Researcher: The target is a DMP19 family protein from Faecalibacillus: MYLRLCDLCEYGYELDQINDYQINFWLVYNFNGETGNGGVEQFLYNCHDQVDITLQTLQDVHLENSTRYLAESKEICPEKIEMYSNDEITEKLNQKDDTYYDESERECNTFLLQYLKENKEHFMKES
The starting nanobody, numbered sequentially along its chain, is: QVQLQESGGGLVQAGGSLRLSCAASGTKFGFLVMGWYRQAPGKERELVAGINVIGSTKYADSVKSRFTISRDNAKNTVYLQMNSLKPEDTAVYYCAARRLSADPSLYWGQGTQVTVSS

In silico complex, binder last:
Amino acid sequence: MYLRLCDLCEYGYELDQINDYQINFWLVYNFNGETGNGGVEQFLYNCHDQVDITLQTLQDVHLENSTRYLAESKEICPEKIEMYSNDEITEKLNQKDDTYYDESERECNTFLLQYLKENKEHFMKES
Amino acid sequence: QVQLQESGGGLVQAGGSLRLSCAASGTKFGFLVMGWYRQAPGKERELVAGINVIGSTKYADSVKSRFTISRDNAKNTVYLQMNSLKPEDTAVYYCAARRLSADPSLYWGQGTQVTVSS
Repeated sequence: MYLRLCDLCEYGYELDQINDYQINFWLVYNFNGETGNGGVEQFLYNCHDQVDITLQTLQDVHLENSTRYLAESKEICPEKIEMYSNDEITEKLNQKDDTYYDESERECNTFLLQYLKENKEHFMKES
Repeated sequence: QVQLQESGGGLVQAGGSLRLSCAASGTKFGFLVMGWYRQAPGKERELVAGINVIGSTKYADSVKSRFTISRDNAKNTVYLQMNSLKPEDTAVYYCAARRLSADPSLYWGQGTQVTVSS
């Protein structure tokens, strides 16, 4: 089942009816996608405003390697800077990618599949 | 525990503009789903605009294209830019918030009056 990501976080009629399952799925999916495309530096730059909520979600769903990956990367580069504008930061972030990415990708992919299967009713559009 | 403080309301002529602000404190702002409700005299409170933690927005049909919600996480503030105001937009406007992945109950500000004269 594929969900259009731009539609995942549509509200019901009220703010308290937003589908948190879809937001949690999207945060993990987006973190995995950005890091896979351009490393954690790309995620920190493109998704700067989402770093803290993404880290909290990774912790909440117990993705230990991904949590450490993002937390340590955030400590290296806590402020939004242009990608590749500081060679020392880029080198340190590349080392985090080298250490964590493969298991993080595996964790995220396993979680995303299981999360959809276990929470199917929250991802199906009504017809 | 979450505290919301609205500002920016007032009296404006039809066709005019106002910008409402809502400052949030007491929790991490980036974890809040935020929005604006309004309540006109004799009517039920209605959702005007919402913005979630990833920046996706929703608007009531009656304000679509005229109102814009935005958030500034660095300033812990959500905004409602209201353009092309009409007398039927007259209401008390309330900032509302809830935490993602927690009790869905809303936190409310005290409201700010917007009056649009014809």

Modeller: The structures and binding outcomes are all predictions, with no measured affinity behind them.

Researcher: What comes of G30T in CDR1 together with A102E in CDR3?

Modeller: This candidate scores above the start and becomes the template, the design that new replacements build on. G30 only grazes target I53, and T30 grazes both I53 and D49. A102 brushes target D20, while E102 has no lasting contact. The clearer gain is at framework N73, which now packs against target D49 and hydrogen bonds to it. Neither replacement can be credited alone.

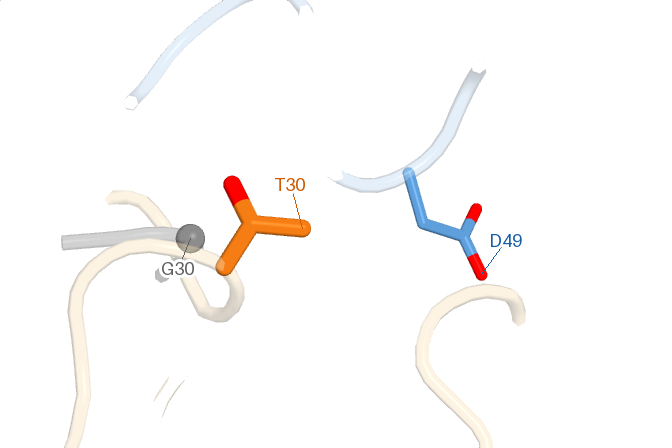
G30T beside target D49, with the old side chain in gray, the new one in orange and target residues in blue. Dashes in these pictures mark polar contacts in a single prediction; some don't hold up in repeat predictions, and the text doesn't count them.

Researcher: And M34T, V53I and R98S, one in each CDR?

Modeller: The candidate is far less likely to bind, by the model, and has no reliable pose. In the template, M34 skims target L15, V53 skims target I23, Q50 and I53, and R98 forms a salt bridge with target D20. Serine cannot make that charge pair, a plausible cost, though the other replacements may contribute.

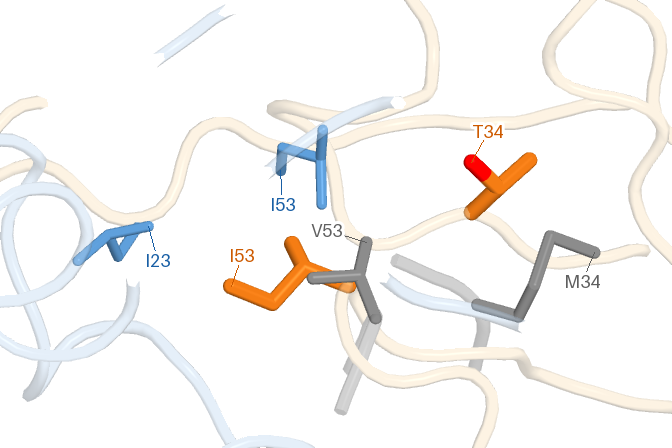
V53I and M34T with target I23 and I53.

Researcher: What about K28F in CDR1?

Modeller: That is expected to reduce affinity sharply. K28 lies against target D52 and forms a salt bridge with it. With phenylalanine, the nanobody cannot be placed with confidence. A neutral aromatic ring offers a carboxylate no countercharge, which suggests that the positive charge matters here.

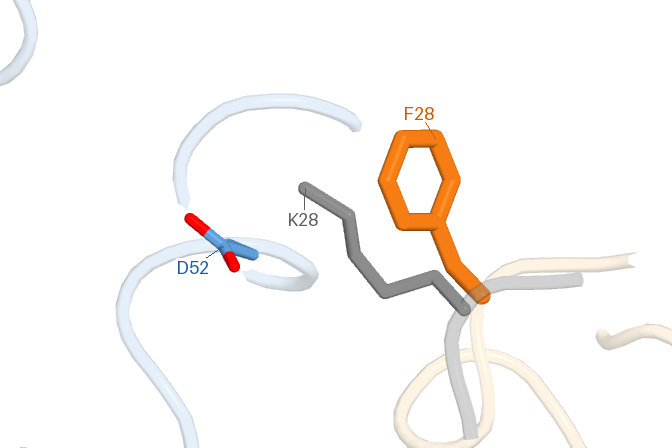
K28F with target D52.

Researcher: How does V33M in CDR1 fare with G50V and I54P in CDR2?

Modeller: It scores far below the template, with no dependable pose. Binder V33 rests against target I18, G50 just reaches target Y11 and L15, and I54 nestles against target C9, W26 and L27. Proline could disrupt that hydrophobic packing and bend the loop, while the larger residues at 33 and 50 could crowd the interface. These effects cannot be separated.

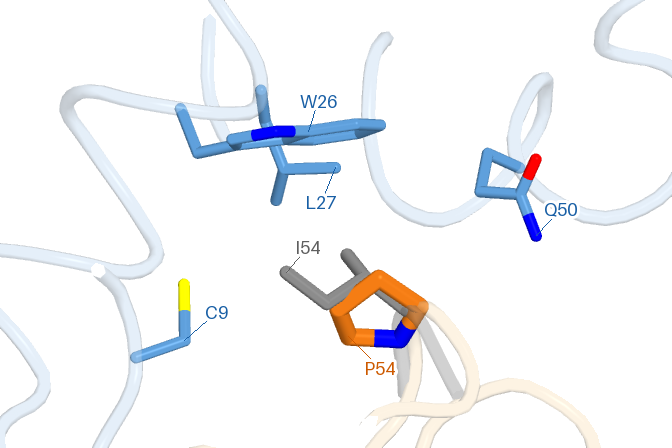
I54P laid onto the template's pose, with target C9, W26, L27 and Q50.

Researcher: What does T57V do in CDR2?

Modeller: It scores about level with the template, which keeps T57. Threonine and valine are similar in shape, and each makes only glancing contact with target Y11, so the hydroxyl seems to add little. Binder K58 loses its hydrogen bond to the backbone of target G12, at no evident cost.

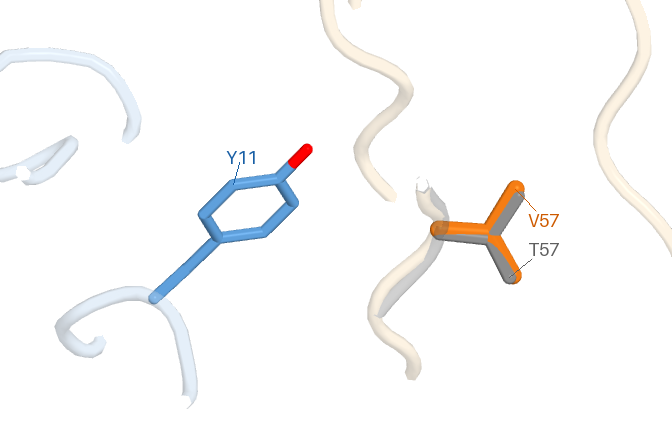
T57V with target Y11.

Researcher: And R98L in CDR3?

Modeller: By the model, binding becomes much less likely. Leucine cannot replace the arginine's salt bridge to target D20, and no convincing pose emerges. This candidate isolates position 98, and it suggests that a hydrophobic side chain is a poor substitute for a long, positive one facing that acid.

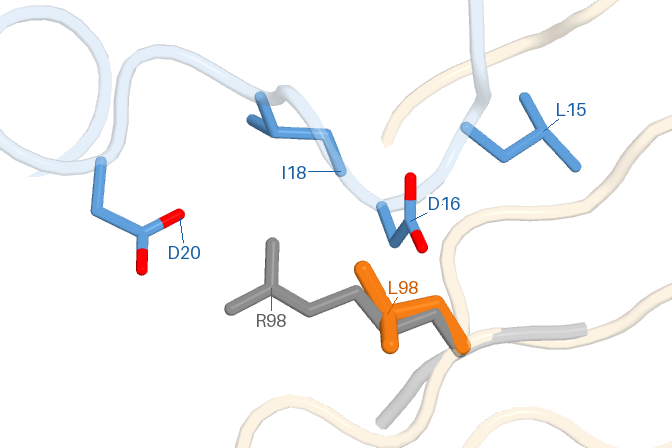
R98L laid onto the template's pose, with target L15, D16, I18 and D20.

Researcher: What happens with T30V in CDR1?

Modeller: The candidate scores below the template. T30 touches target D49 and I53 only lightly, yet valine leaves the pose uncertain, so the contacts explain little. Both glycine and threonine allow a pose, so perhaps a wholly nonpolar branch sits badly beside the target's acidic D49.

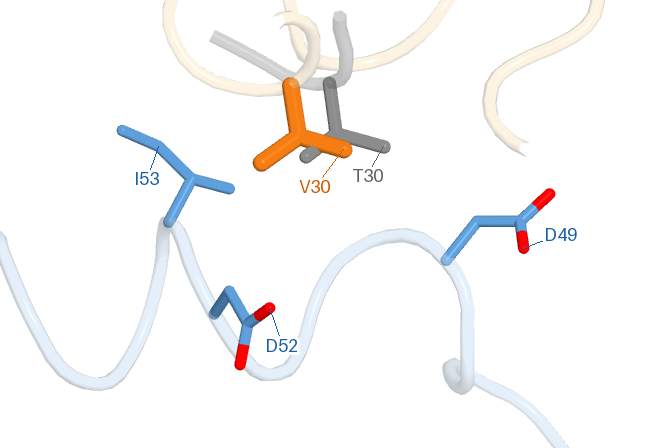
T30V with target D49, D52 and I53.

Researcher: How about I51L and S56D in CDR2, plus R98H?

Modeller: A large reduction in affinity is expected, and the pose is unresolved. In the template, the backbone of I51 hydrogen bonds to target Y11, S56 brushes target C9 and Y11, and R98 pairs with target D20. Histidine is shorter than arginine and mostly uncharged at neutral pH. The result fits the earlier replacements at 98, although S56D also brings a negative charge toward an acidic target.

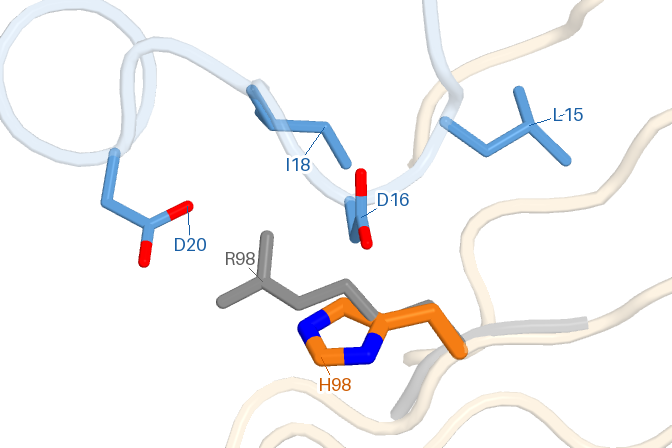
R98H laid onto the template's pose, with target L15, D16, I18 and D20.

Researcher: What about F31N in CDR1 with S56T in CDR2?

Modeller: This pair is less likely to bind, by the model. F31 lies across target D52, I53 and Q56, whereas N31 keeps only I53. T56 turns a light touch on target Y11 into a hydrogen bond from its backbone, and binder L100 gains packing against target D20. But binder N73 loses both its hydrogen bond and its packing with target D49. The losses along the target's D49 to Q56 stretch may outweigh the gains.

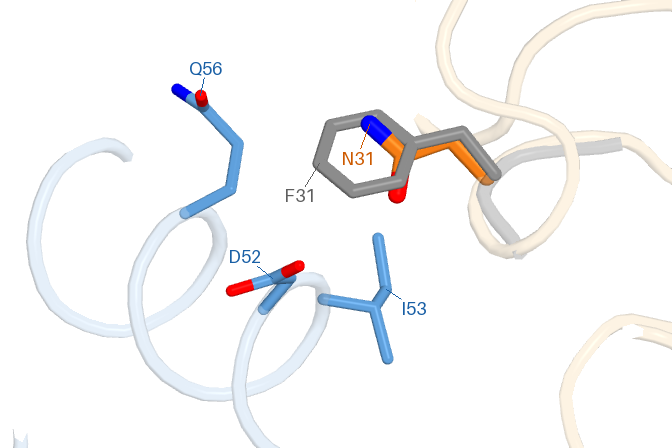
F31N with target D52, I53 and Q56.

Researcher: And M34Q in CDR1?

Modeller: It scores far below the template and yields no trustworthy pose. M34 hardly meets target L15, so lost contact is an unlikely explanation. This position usually points into a nanobody's core, where a polar residue could unsettle the fold beneath the loops. That inference also fits the earlier candidate containing M34T.

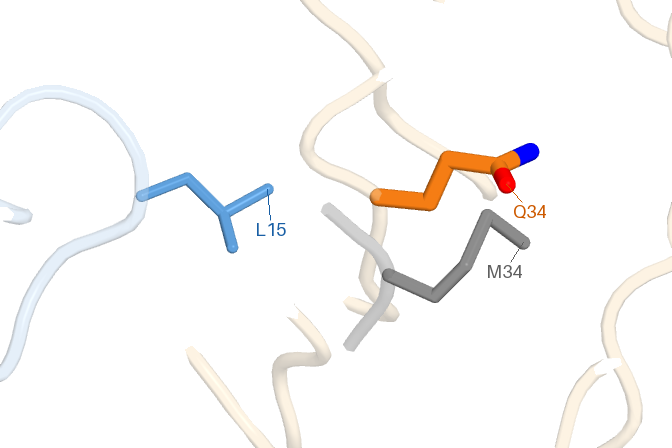
M34Q with target L15.

Researcher: What do G50A and N52F do together in CDR2?

Modeller: They are expected to reduce affinity greatly, and the nanobody has no settled placement. Binder N52 hydrogen bonds to the backbone of target C9, which a phenylalanine side chain cannot do. G50 lies just within reach of target Y11 and L15, where there may be little room for a side chain. That would fit G50V too, but neither replacement at 50 appears alone.

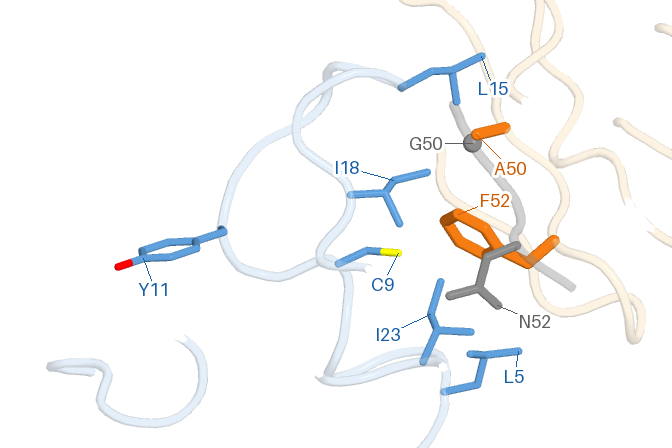
N52F and G50A with target L5, C9, Y11, L15, I18 and I23.

Researcher: How do F31T and V33I in CDR1 fare with P104R in CDR3?

Modeller: The combination is expected to enhance affinity and becomes the template. P104 only skims target D16. R104 packs against it, hydrogen bonds to the backbones of target D16 and I18, and forms a salt bridge with target D20. T31 retains packing with target D52 and I53 but gives up Q56, so the aromatic ring is dispensable in this setting. I33 trades valine's packing on target I18 for light contact with L15, I18, D20 and I23.

Elsewhere, binder L47 gains packing with target Y13, binder V53 with target I53, and R98 gains a hydrogen bond to the backbone of target L15. Binder I51 and K58 lose their contacts with target Y11, and N73 its hydrogen bond to target D49. The new arginine is an appealing explanation for the improvement, but no candidate isolates it.

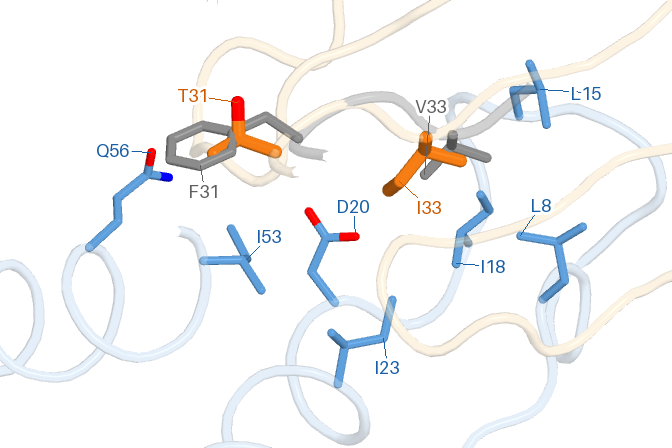
F31T and V33I with target L8, L15, I18, D20, I23, I53 and Q56.

Researcher: What about K58N in CDR2?

Modeller: The candidate is more likely to bind, by the model, so N58 joins the template. Lysine packs against target Y13, while asparagine packs against target C9. A shorter, neutral side chain may fit this spot better, though that exchange alone does not explain the gain. The lysine has no salt bridge to lose, unlike K28 or R98.

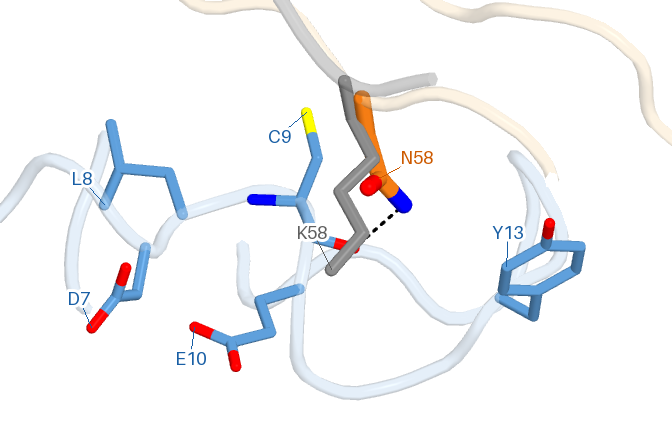
K58N with target D7, L8, C9, E10 and Y13.

Researcher: And S101G in CDR3?

Modeller: That scores below the template. Serine only brushes target D20, whereas glycine hydrogen bonds to it through its backbone. Binder R98 also gains a hydrogen bond to the backbone of target I18, and binder K64 packs against target Y11. However, target D52 loses its salt bridge with K28 and its packing with T31, and binder V53 loses its backbone hydrogen bond to target Q50. A more flexible CDR3 may shift the nanobody at the expense of those contacts.

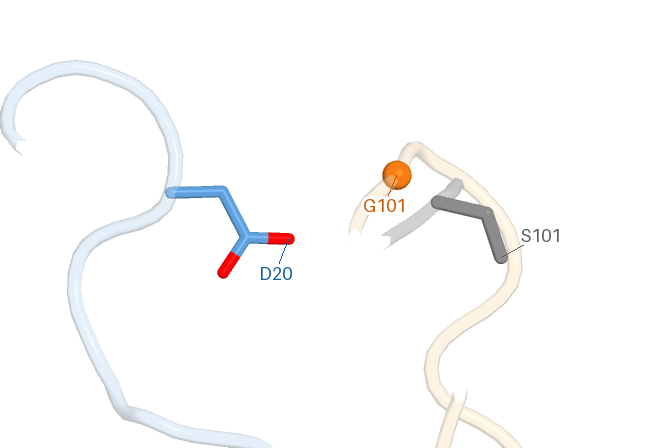
S101G with target D20.

Researcher: What does D103E do in CDR3?

Modeller: It is expected to reduce affinity, so D103 stays. Neither acid makes sustained contact with the target. Binder L47 gains packing with target E14, but V53 loses its backbone hydrogen bond to target Q50, and N58 loses its packing with target C9. The effect looks indirect, perhaps through loop shape.

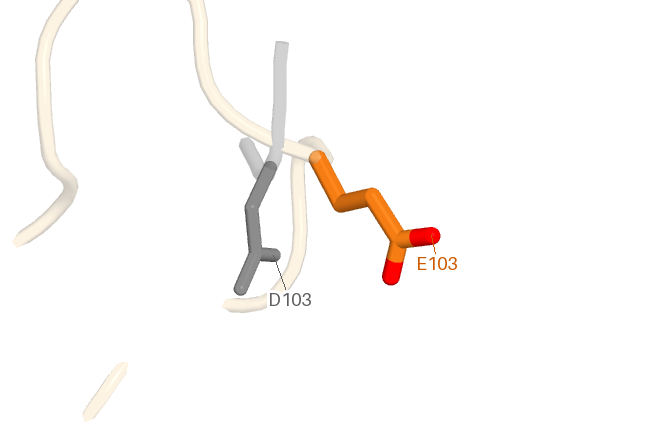
D103E, with no target residue near enough to be drawn.

Researcher: Which design comes out best overall?

Modeller: The one carrying G30T, F31T, V33I, K58N, A102E and P104R. It scores far above the start, and its predicted interface is moderately confident. Its sequence is: QVQLQESGGGLVQAGGSLRLSCAASGTKFTTLIMGWYRQAPGKERELVAGINVIGSTNYADSVKSRFTISRDNAKNTVYLQMNSLKPEDTAVYYCAARRLSEDRSLYWGQGTQVTVSS

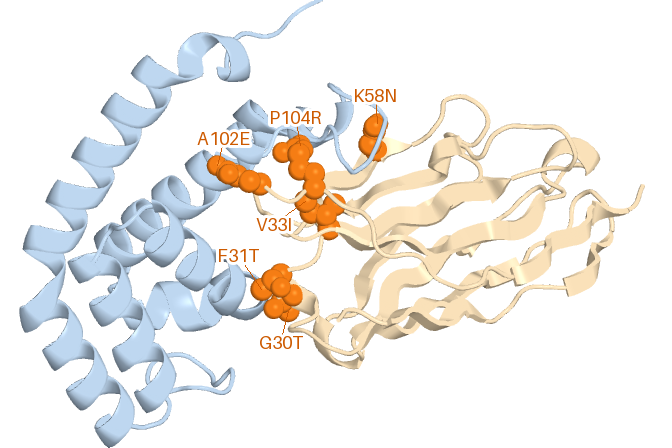
The whole final complex, with the target in pale blue, the binder in pale orange and side chains that differ from the start as orange spheres.

Researcher: What does this target want from a binder?

Modeller: The predictions favor long, positive side chains facing particular acids: R98 and R104 at target D20, also hydrogen bonding to the nearby backbone, and K28 at target D52. Small threonines suit that second site, with T30 hydrogen bonding to D52 and T31 packing against D52 and I53.

Hydrophobic residues cover the nonpolar surface: binder I54 against target I23 and W26, V53 against target I53, L100 against target I23 and I53, and L47 and L106 against target L15. Framework Y37 hydrogen bonds to target E14 and the L15 backbone, while neutral N58 is preferred to lysine beside target C9. Several of these roles rest on modelled contacts alone.

The predictions argue against removing the charge at binder positions 28 or 98, making 34 polar, or using valine at 30, glycine at 101 or glutamate at 103. Enlarging G50, putting a ring at 52 and placing proline at 54 are also suspect, though that evidence comes only from combined replacements.